Mutating a nanobody against a Herelleviridae nuclease

A histidine sits in a loop between a strand and a helix on our target, a nuclease from Herelleviridae sp., amid a largely helical patch of hydrophobic and charged side chains. The structures and binding effects discussed here are a model's predictions, and none has been measured.

Target sequence: MGRPEHYVEGYLVDECRRRGWWTAKFTSPGMRGVPDQIIVTPKRTCFVETKSDVGSVRRQQIRVITMMRRAGAHVYVAHTRADVDAIIEELSTYNQI

Starting nanobody: QVQLQESGGGLVQAGGSLRLSCAASGRTFGTYAMGWFRQAPGKEREFVAAIWRSGDKTYDADSVKGRFAISRDNAKNTVYLQMNSLKPEDTAVYYCAAVVAGDESGELLYYDYWGQGTQVTVSS

Predicted starting complex, target first:
């Protein structure tokens, strides 16, 4: 029994905003499979794909994420709130907080 | 963030077996997807195997499928690569890699953290 995808996404957004980081939904009309969120912090701009705790990243999404990372983007995948905590900790380390 | 250290490399005859270990320190290991890559002299680093955070999903390169098996023990903060039926072409420096909150992936640029490598030499 899994939780809906917005359970993780909402948590990500809330935790980022508590820290003063800018977040927004990220979309690309011309490309399917882009990550759900863009996050801007002082030291790192990144993208996060959020899924429910039982969801999988689809093959097309993996392909897009790989292409974005090849181009230099920082892209994370979060299936659970614990994954979000790990991402927040990583971003905090880069921002020395 | 996470620091990775490979061990278990060495010299082995063709047809033999080795088990590589990659010990992780620094952070909770269970939030990292892990992979093994290898680099032979004069060649580019190539994917060997990857494993999901829970250990229940893996992805292997075609060149090692059926011979190598990646596994993990999150209680010990360690990922393993069991290498069986070794061939001289498996000779390489083997690298452990990690990415926070990721899926298993064969793409080298997917991984943020890398170990220093361990040499595996397979003699004919």
């Amino acid at each position: 029994m899994g939780r809906p995808e917005h359970y993780v996404e909402g948590y990500l957004v809330d935790e980022c905003r508590r820290r003063g980081w800018w977040t927004a939904k990220f979309t690309s009309p011309g490309m399917r499979g882009v990550p759900d969120q863009i996050i801007v912090t002082p030291k790192r701009t990144c993208f996060v794909e959020t899924k429910s705790d039982v969801g999988s990243v689809r093959r097309q999404q993996i392909r897009v994420i790989t292409m974005m990372r090849r181009a230099g983007a920082h892209v994370y995948v979060a299936h659970t709130r614990a994954d979000v905590d790990a991402i927040i900790e990583e971003l905090s380390t880069y921002n020395q907080i | 963030q996470v620091q990775l250290q490979e061990s278990g490399g060495g010299l082995v005859q063709a047809g033999g077996s080795l088990r590589l270990s990659c010990a992780a320190s620094g952070r909770t290991f269970g939030t990292y997807a892990m992979g093994w890559f290898r680099q032979a002299p004069g060649k580019e680093r190539e994917f060997v195997a990857a494993i999901w955070r829970s250990g229940d999903k893996t992805y292997d390169a075609d060149s090692v499928k059926g011979r190598f098996a990646i596994s993990r023990d999150n209680a010990k903060n360690t990922v393993y690569l069991q290498m069986n039926s070794l061939k001289p072409e498996d000779t390489a420096v083997y690298y452990c890699a990690a990415v926070v909150a990721g899926d298993e992936s064969g793409e080298l640029l997917y991984y943020d953290y890398w170990g220093q490598g361990t040499q595996v030499t397979v003699s004919s």

Numbering is sequential along each chain rather than by an antibody scheme. All mutations are in the nanobody's binding loops, CDR1 to CDR3. Each variant is compared with the baseline, the best design so far, and its mutations carry forward only if it improves on it.

1. What happens to binding in the V100A/D112E variant? Result: It likely goes down. In CDR3, Val100 rests against target Tyr76 and Ala86, while Asp112 only grazes target Arg69 and Tyr76. The variant cannot be placed reliably. Alanine may leave a hydrophobic gap, though the longer glutamate could also be responsible.

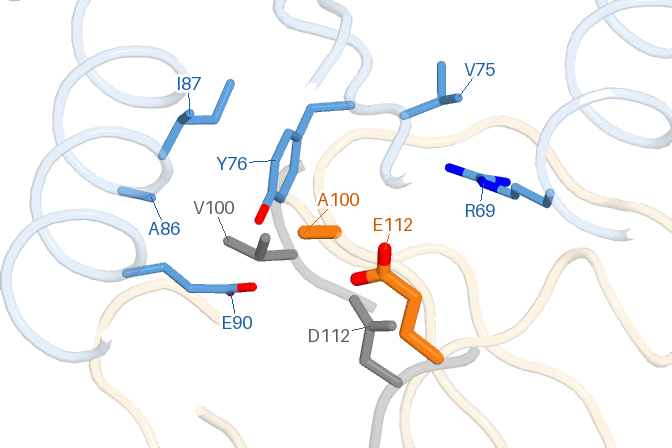
V100A/D112E near target Arg69, Tyr76 and Ala86, with old side chains gray, new ones orange and target residues blue. In every panel, a dashed line is a polar contact in that particular model; only those that persist from model to model count as bonds in the text.

2. Is D103W/E107V tolerated without loss of affinity? Result: Yes, predicted affinity is about unchanged, and the baseline stays. In CDR3, Trp103 gives up the aspartate's hydrogen bond to target His79. Val107 trades target Thr66 for Val57, Ile62 and a backbone hydrogen bond to Arg69. The nanobody shifts, and gains and losses apparently cancel.

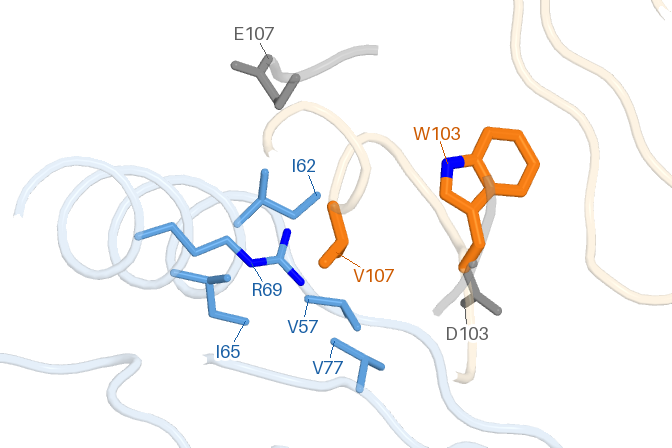
D103W/E107V near target Val57, Ile62 and Arg69, with the old binder laid onto the new pose.

3. True or false: V100T/A101V/Y110P would cost the binder some of its binding. Result: True, the model predicts a loss and finds no dependable pose. In CDR3, threonine makes position 100 more polar, and valine may crowd the spot where Ala101 meets target Asp83 and Ile87. Proline removes the ring touching target Ile65 and Arg69 and constrains the backbone. Any of these could be responsible.

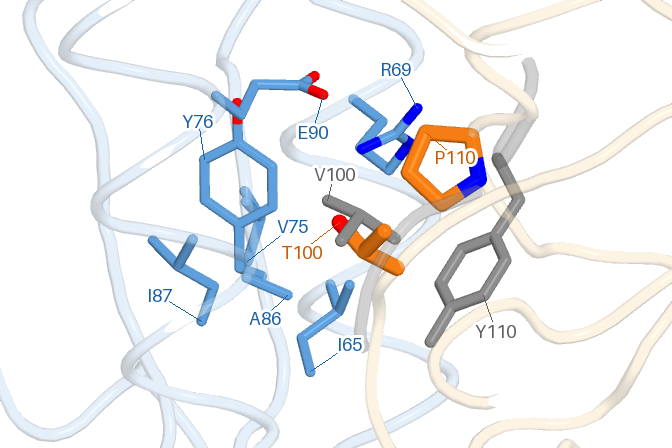
V100T and Y110P near target Ile65, Arg69, Tyr76 and Ala86, overlaid on the earlier pose.

4. G30S/L108E: keep or toss, binding-wise? Result: Keep; predicted binding improves, and this becomes the baseline. Neither position 30 in CDR1 nor 108 in CDR3 touches the target consistently, before or after. The nanobody even loses its hydrogen bonds from Asp103 to target His79 and from the Tyr110 backbone to target Arg69. The contacts do not explain the gain.

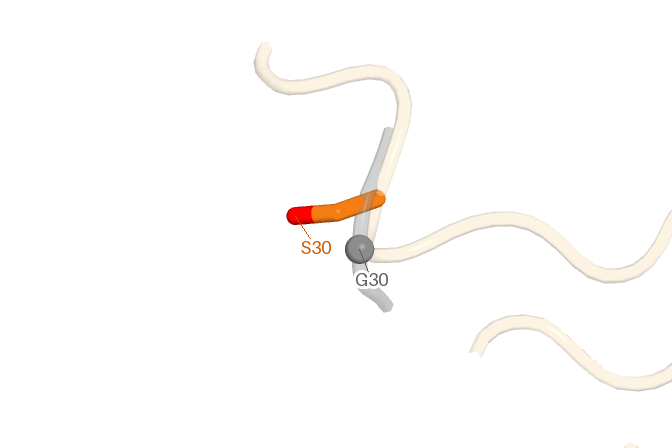
G30S, with no target residue close enough to draw.

5. Should we prioritize G102A when choosing which binders to make? Result: No, predicted binding falls sharply. Gly102 in CDR3 just brushes target Val77, and with alanine the pose becomes uncertain. Perhaps the loop, as arranged in this baseline, cannot accommodate the added methyl group.

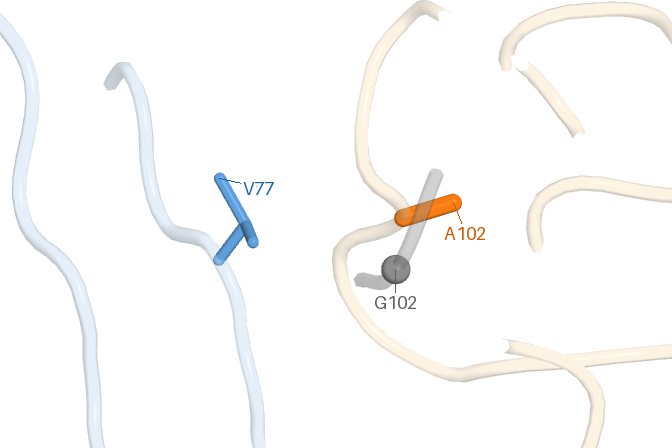
G102A beside target Val77.

6. What happens to binding in the T31R/Y110W variant? Result: It likely goes up, giving a new baseline. In CDR1, Thr31 only touches target Ala86; arginine keeps that contact and forms salt bridges with target Glu89 and Glu90. In CDR3, Tyr110 leans on target Arg69, whereas the larger tryptophan covers hydrophobic Ile62, Ile65 and Val77 and restores the backbone bond to Arg69. The pose shifts, and nanobody Tyr32 and Tyr113 gain hydrogen bonds to target Glu90 and Tyr94, respectively. Both mutations plausibly contribute.

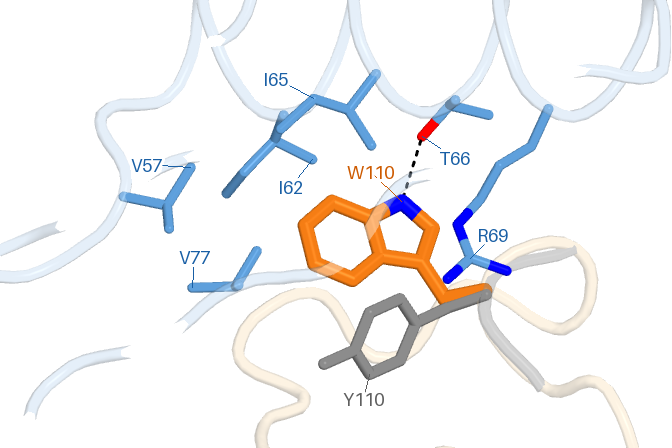
Y110W among target Ile62, Ile65, Arg69 and Val77, with the old binder laid onto the new pose.

7. Is E104D/S105G/E107D tolerated without loss of affinity? Result: No, affinity is predicted to drop. In CDR3, Asp104 touches target Val57 and hydrogen-bonds to His79, where glutamate has no lasting contact. Gly105 loses the serine's contact with target Ile62, and position 107 still only skims target Thr66. This mixed picture does not identify the cause.

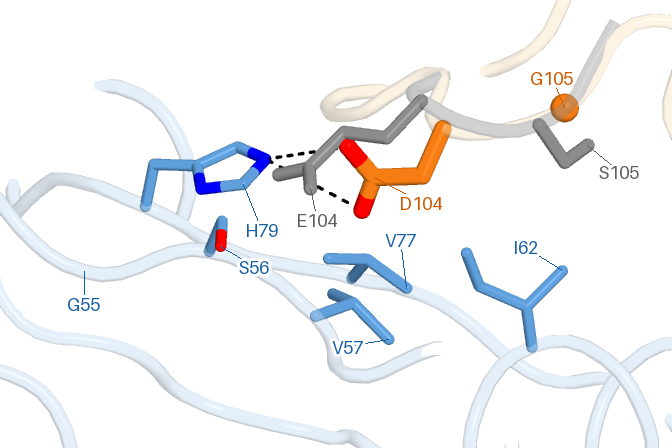
E104D and S105G near target Val57, Ile62 and His79.

8. True or false: E104L/S105D/Y111R would weaken binding. Result: True, the predicted loss is large, with no trustworthy pose. In CDR3, leucine replaces the unengaged Glu104, and aspartate puts a charge where Ser105 meets hydrophobic target Ile62. Arginine replaces Tyr111, which lightly touches target Arg69. Either new charge could be unwelcome.

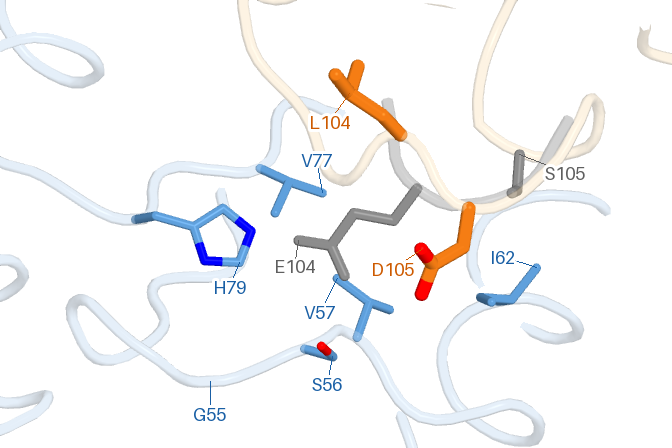
E104L and S105D near target Val57, Ile62 and His79.

9. R27H/R53Y: keep or toss? Result: Toss; predicted binding worsens. In CDR1, position 27 trades contact with target Thr93 for a hydrogen bond to Glu89. In CDR2, Arg53 touches target Ala82 and forms a salt bridge with Asp83; neutral tyrosine merely lies against Asp83. Losing that charge pair may matter, as may the lost bond from nanobody Tyr32 to target Glu90.

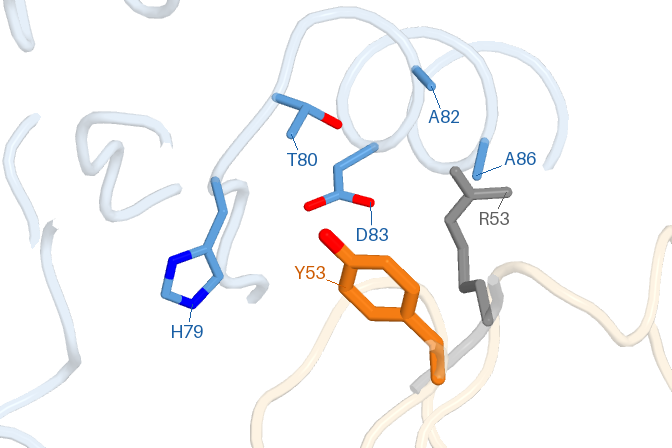
R53Y near target Ala82, Asp83 and Ala86.

10. Does E104D deserve priority? Result: Yes, predicted binding rises, and it joins the baseline. Unlike glutamate, the shorter aspartate settles against target Val57 and hydrogen-bonds to its backbone and to His79. The same charge apparently works better with less reach and flexibility. The loss in variant 7 therefore seems to involve its other mutations.

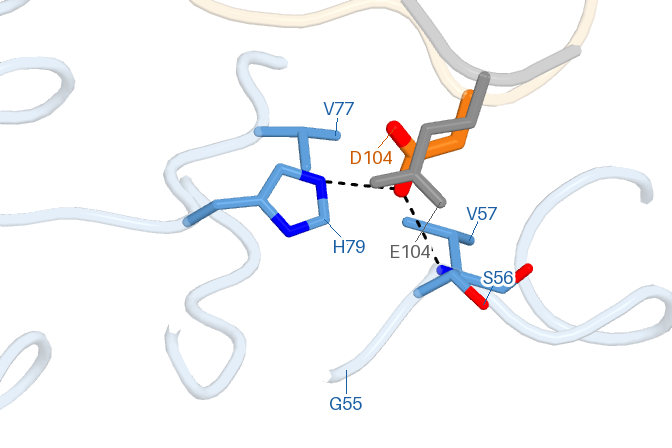
E104D near target Val57 and His79.

11. What happens to binding in the L109Q/W110V variant? Result: It likely goes down. In CDR3, Gln109 stays beside target Arg69 and Arg70 but loses the leucine's Thr66 contact and backbone bond to Arg69. Val110 touches only target Arg69, giving up the tryptophan's hydrophobic contacts and its hydrogen bond to Thr66. Valine is probably too small to cover this patch, though the mutations are not separated.

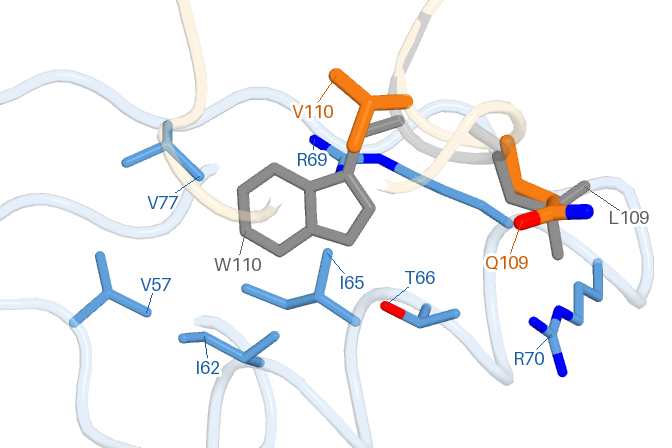
L109Q/W110V near target Ile62, Ile65, Thr66, Arg69 and Arg70.

12. Is R31P/R53K/L109V tolerated without loss of affinity? Result: No, predicted affinity drops steeply. Pro31 disengages, forfeiting the salt bridges to target Glu89 and Glu90 and a hydrogen bond to Thr93. Lys53 keeps the bridge to target Asp83, while Val109 loses target Thr66 and the backbone bond to Arg69. Position 31 is the likeliest cause, by inference only.

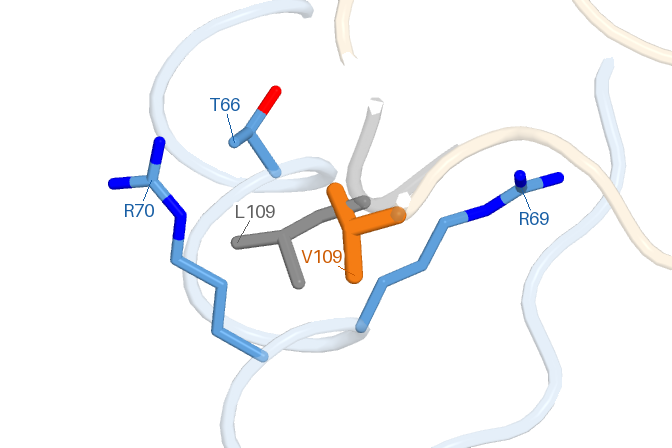
L109V near target Thr66, Arg69 and Arg70.

13. True or false: W52S/D104Y would cost some binding. Result: True, a loss is expected. Trp52 in CDR2 lies against target His79, and Asp104 hydrogen-bonds to the same histidine. Neither replacement holds a contact: serine is probably too short, and tyrosine cannot mimic a compact carboxylate. Nanobody Asp103 picks up a bond to His79, apparently without compensating.

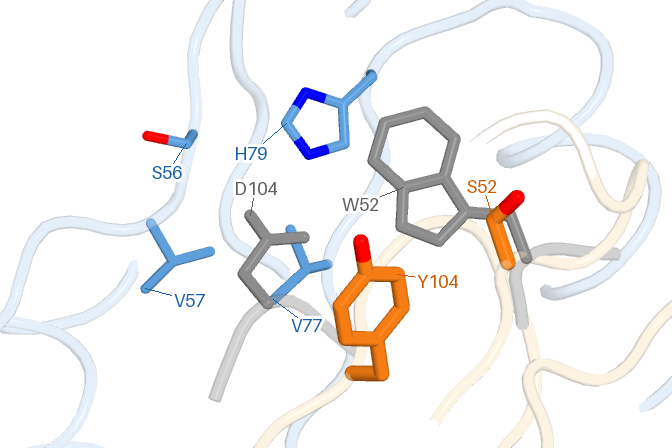
W52S/D104Y near target Val57 and His79.

14. T28L/Y111F: keep or toss? Result: Toss; predicted binding is far weaker, and the model cannot settle on a pose. Both mutations remove a hydroxyl. That of Thr28 in CDR1 presumably supplies its hydrogen bond to target Glu89, whereas Tyr111 has only marginal contact with target Arg69. The contacts hardly account for so large a drop.

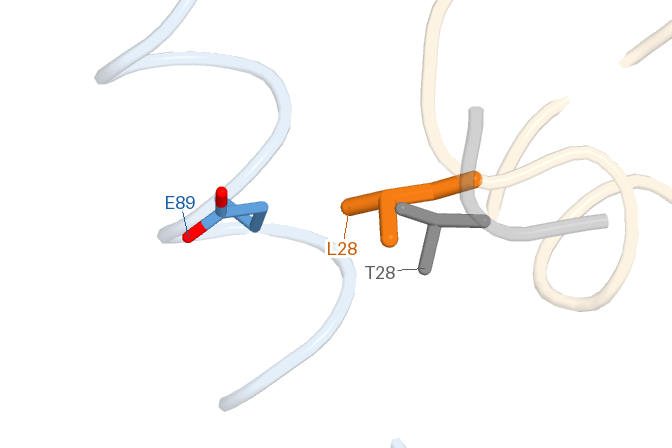
T28L beside target Glu89.

15. Should G102A/D103L/L109D go to the front of the queue? Result: Yes, predicted binding rises, making this the baseline. Asp109 keeps the leucine's contacts and adds a salt bridge to target Arg70. Ala102 retains the backbone-to-backbone hydrogen bond that glycine now makes with target Val77, and nestles against Val77 and His79. Position 103 has no consistent contact either way. The same alanine fares badly in variant 5, so its effect seems to depend on pose and neighbors.

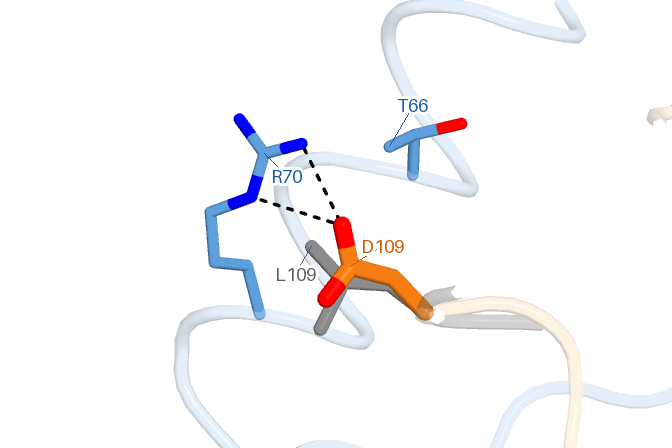
L109D near target Thr66 and Arg70.

16. What happens to binding in the R31M/R53I variant? Result: It likely falls a long way. Met31 still lies against target Ala86, Glu89 and Glu90, but without the arginine's salt bridges or its hydrogen bond to Thr93. Ile53 loses the bridge to target Asp83 and scarcely reaches it. This acidic helix appears to need opposite charge as well as a fitting shape.

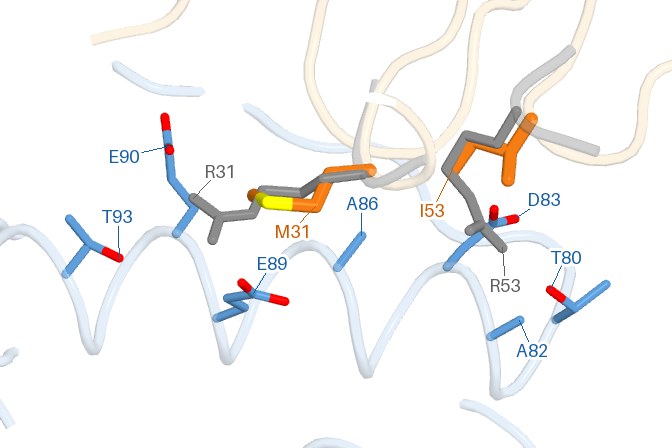
R31M/R53I near target Asp83, Ala86, Glu89 and Glu90.

17. Is V100N/Y111E tolerated without loss of affinity? Result: No, a large loss is predicted, with no reliable pose. Val100 is now surrounded by target Tyr76, Ala86, Ile87 and Glu90, a mostly nonpolar setting ill suited to asparagine. Glu111 might be expected to suit target Arg69, yet every variant replacing Tyr111 so far fares badly, hinting at a role in shaping CDR3.

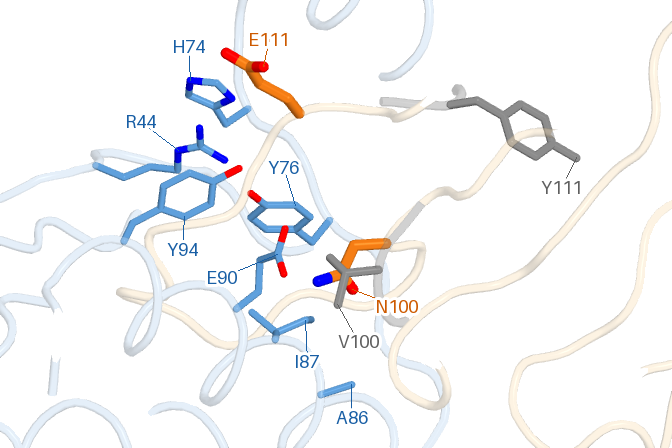
V100N/Y111E near target Tyr76, Ala86, Ile87 and Glu90, overlaid on the earlier pose.

18. True or false: S105G would cost some binding. Result: False; predicted binding is about the same, and the baseline stays. Serine and glycine both just graze target Ile62, and a few contacts lost elsewhere seem to matter little. This casts suspicion on E107D in variant 7, although the baseline differs.

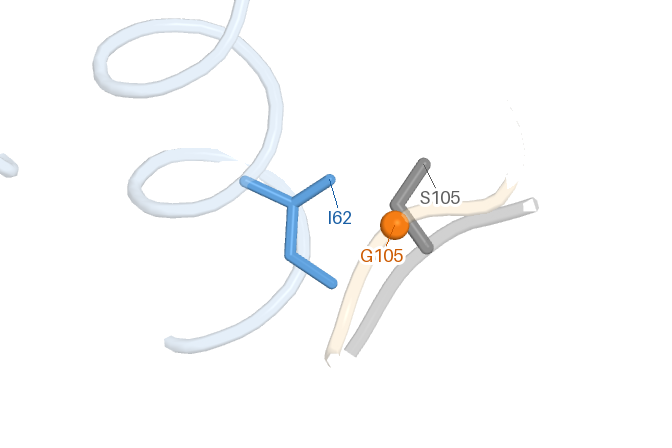
S105G beside target Ile62.

19. V99D/Y111R: keep or toss? Result: Toss; predicted binding worsens greatly, and the pose is unresolved. Val99 and Tyr111 in CDR3 are only in glancing contact with target Arg69. Charges here may disturb the loop itself, but neither mutation is tested alone.

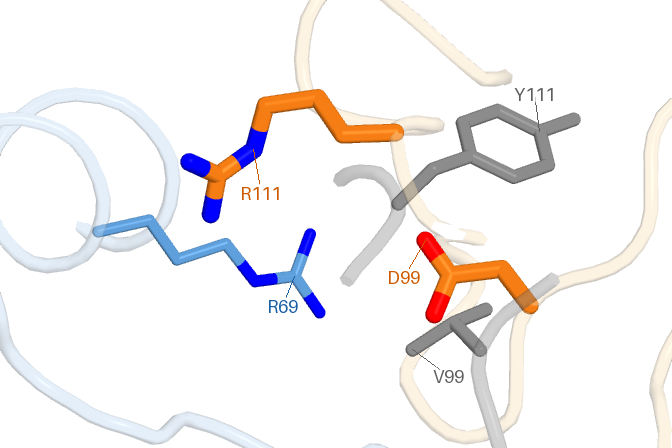
V99D/Y111R near target Arg69.

The best design is variant 15, which carries G30S/T31R/G102A/D103L/E104D/L108E/L109D/Y110W. It is predicted to bind far better than the starting nanobody, with a confidently modelled interface.

Final sequence: QVQLQESGGGLVQAGGSLRLSCAASGRTFSRYAMGWFRQAPGKEREFVAAIWRSGDKTYDADSVKGRFAISRDNAKNTVYLQMNSLKPEDTAVYYCAAVVAALDSGEEDWYDYWGQGTQVTVSS

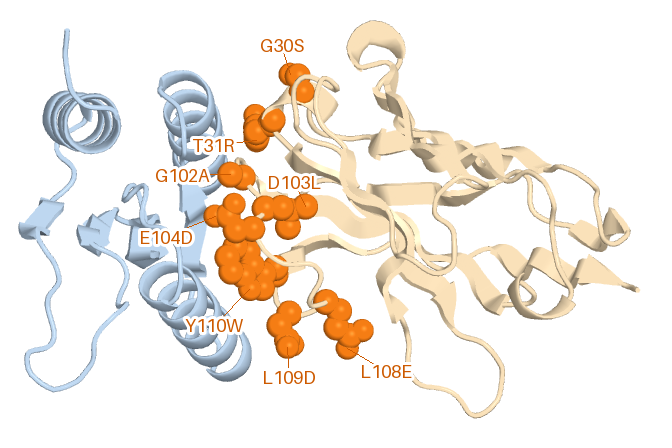
The final complex, with the target pale blue, the binder pale orange and side chains that differ from the start as orange spheres.

What does this target want from a binder? The predictions favor positive charge facing its acidic helix: nanobody Arg31 against target Glu89 and Glu90, and Arg53 against target Asp83. They favor short acidic side chains opposite its arginines: in the final model, Asp104, Asp109 and Asp112 pair with target Arg58, Arg70 and Arg69, respectively.

The hydrophobic surface appears to want a large aromatic at nanobody position 110, covering target Ile62, Ile65 and Val77, and compact nonpolar side chains at 100 and 101, beside target Ile87. Target His79 is met by the ring of Trp52, a hydrogen bond from Asp104 and, when the loop allows it, the methyl of Ala102. Nanobody Tyr32 and Tyr113 add hydrogen bonds to target Glu90.

The predictions argue against neutralizing nanobody positions 31 and 53, shrinking 52 or 110, making 100 smaller or polar, and replacing Tyr111. Those warnings come from combined mutations, so each is less certain for any single position.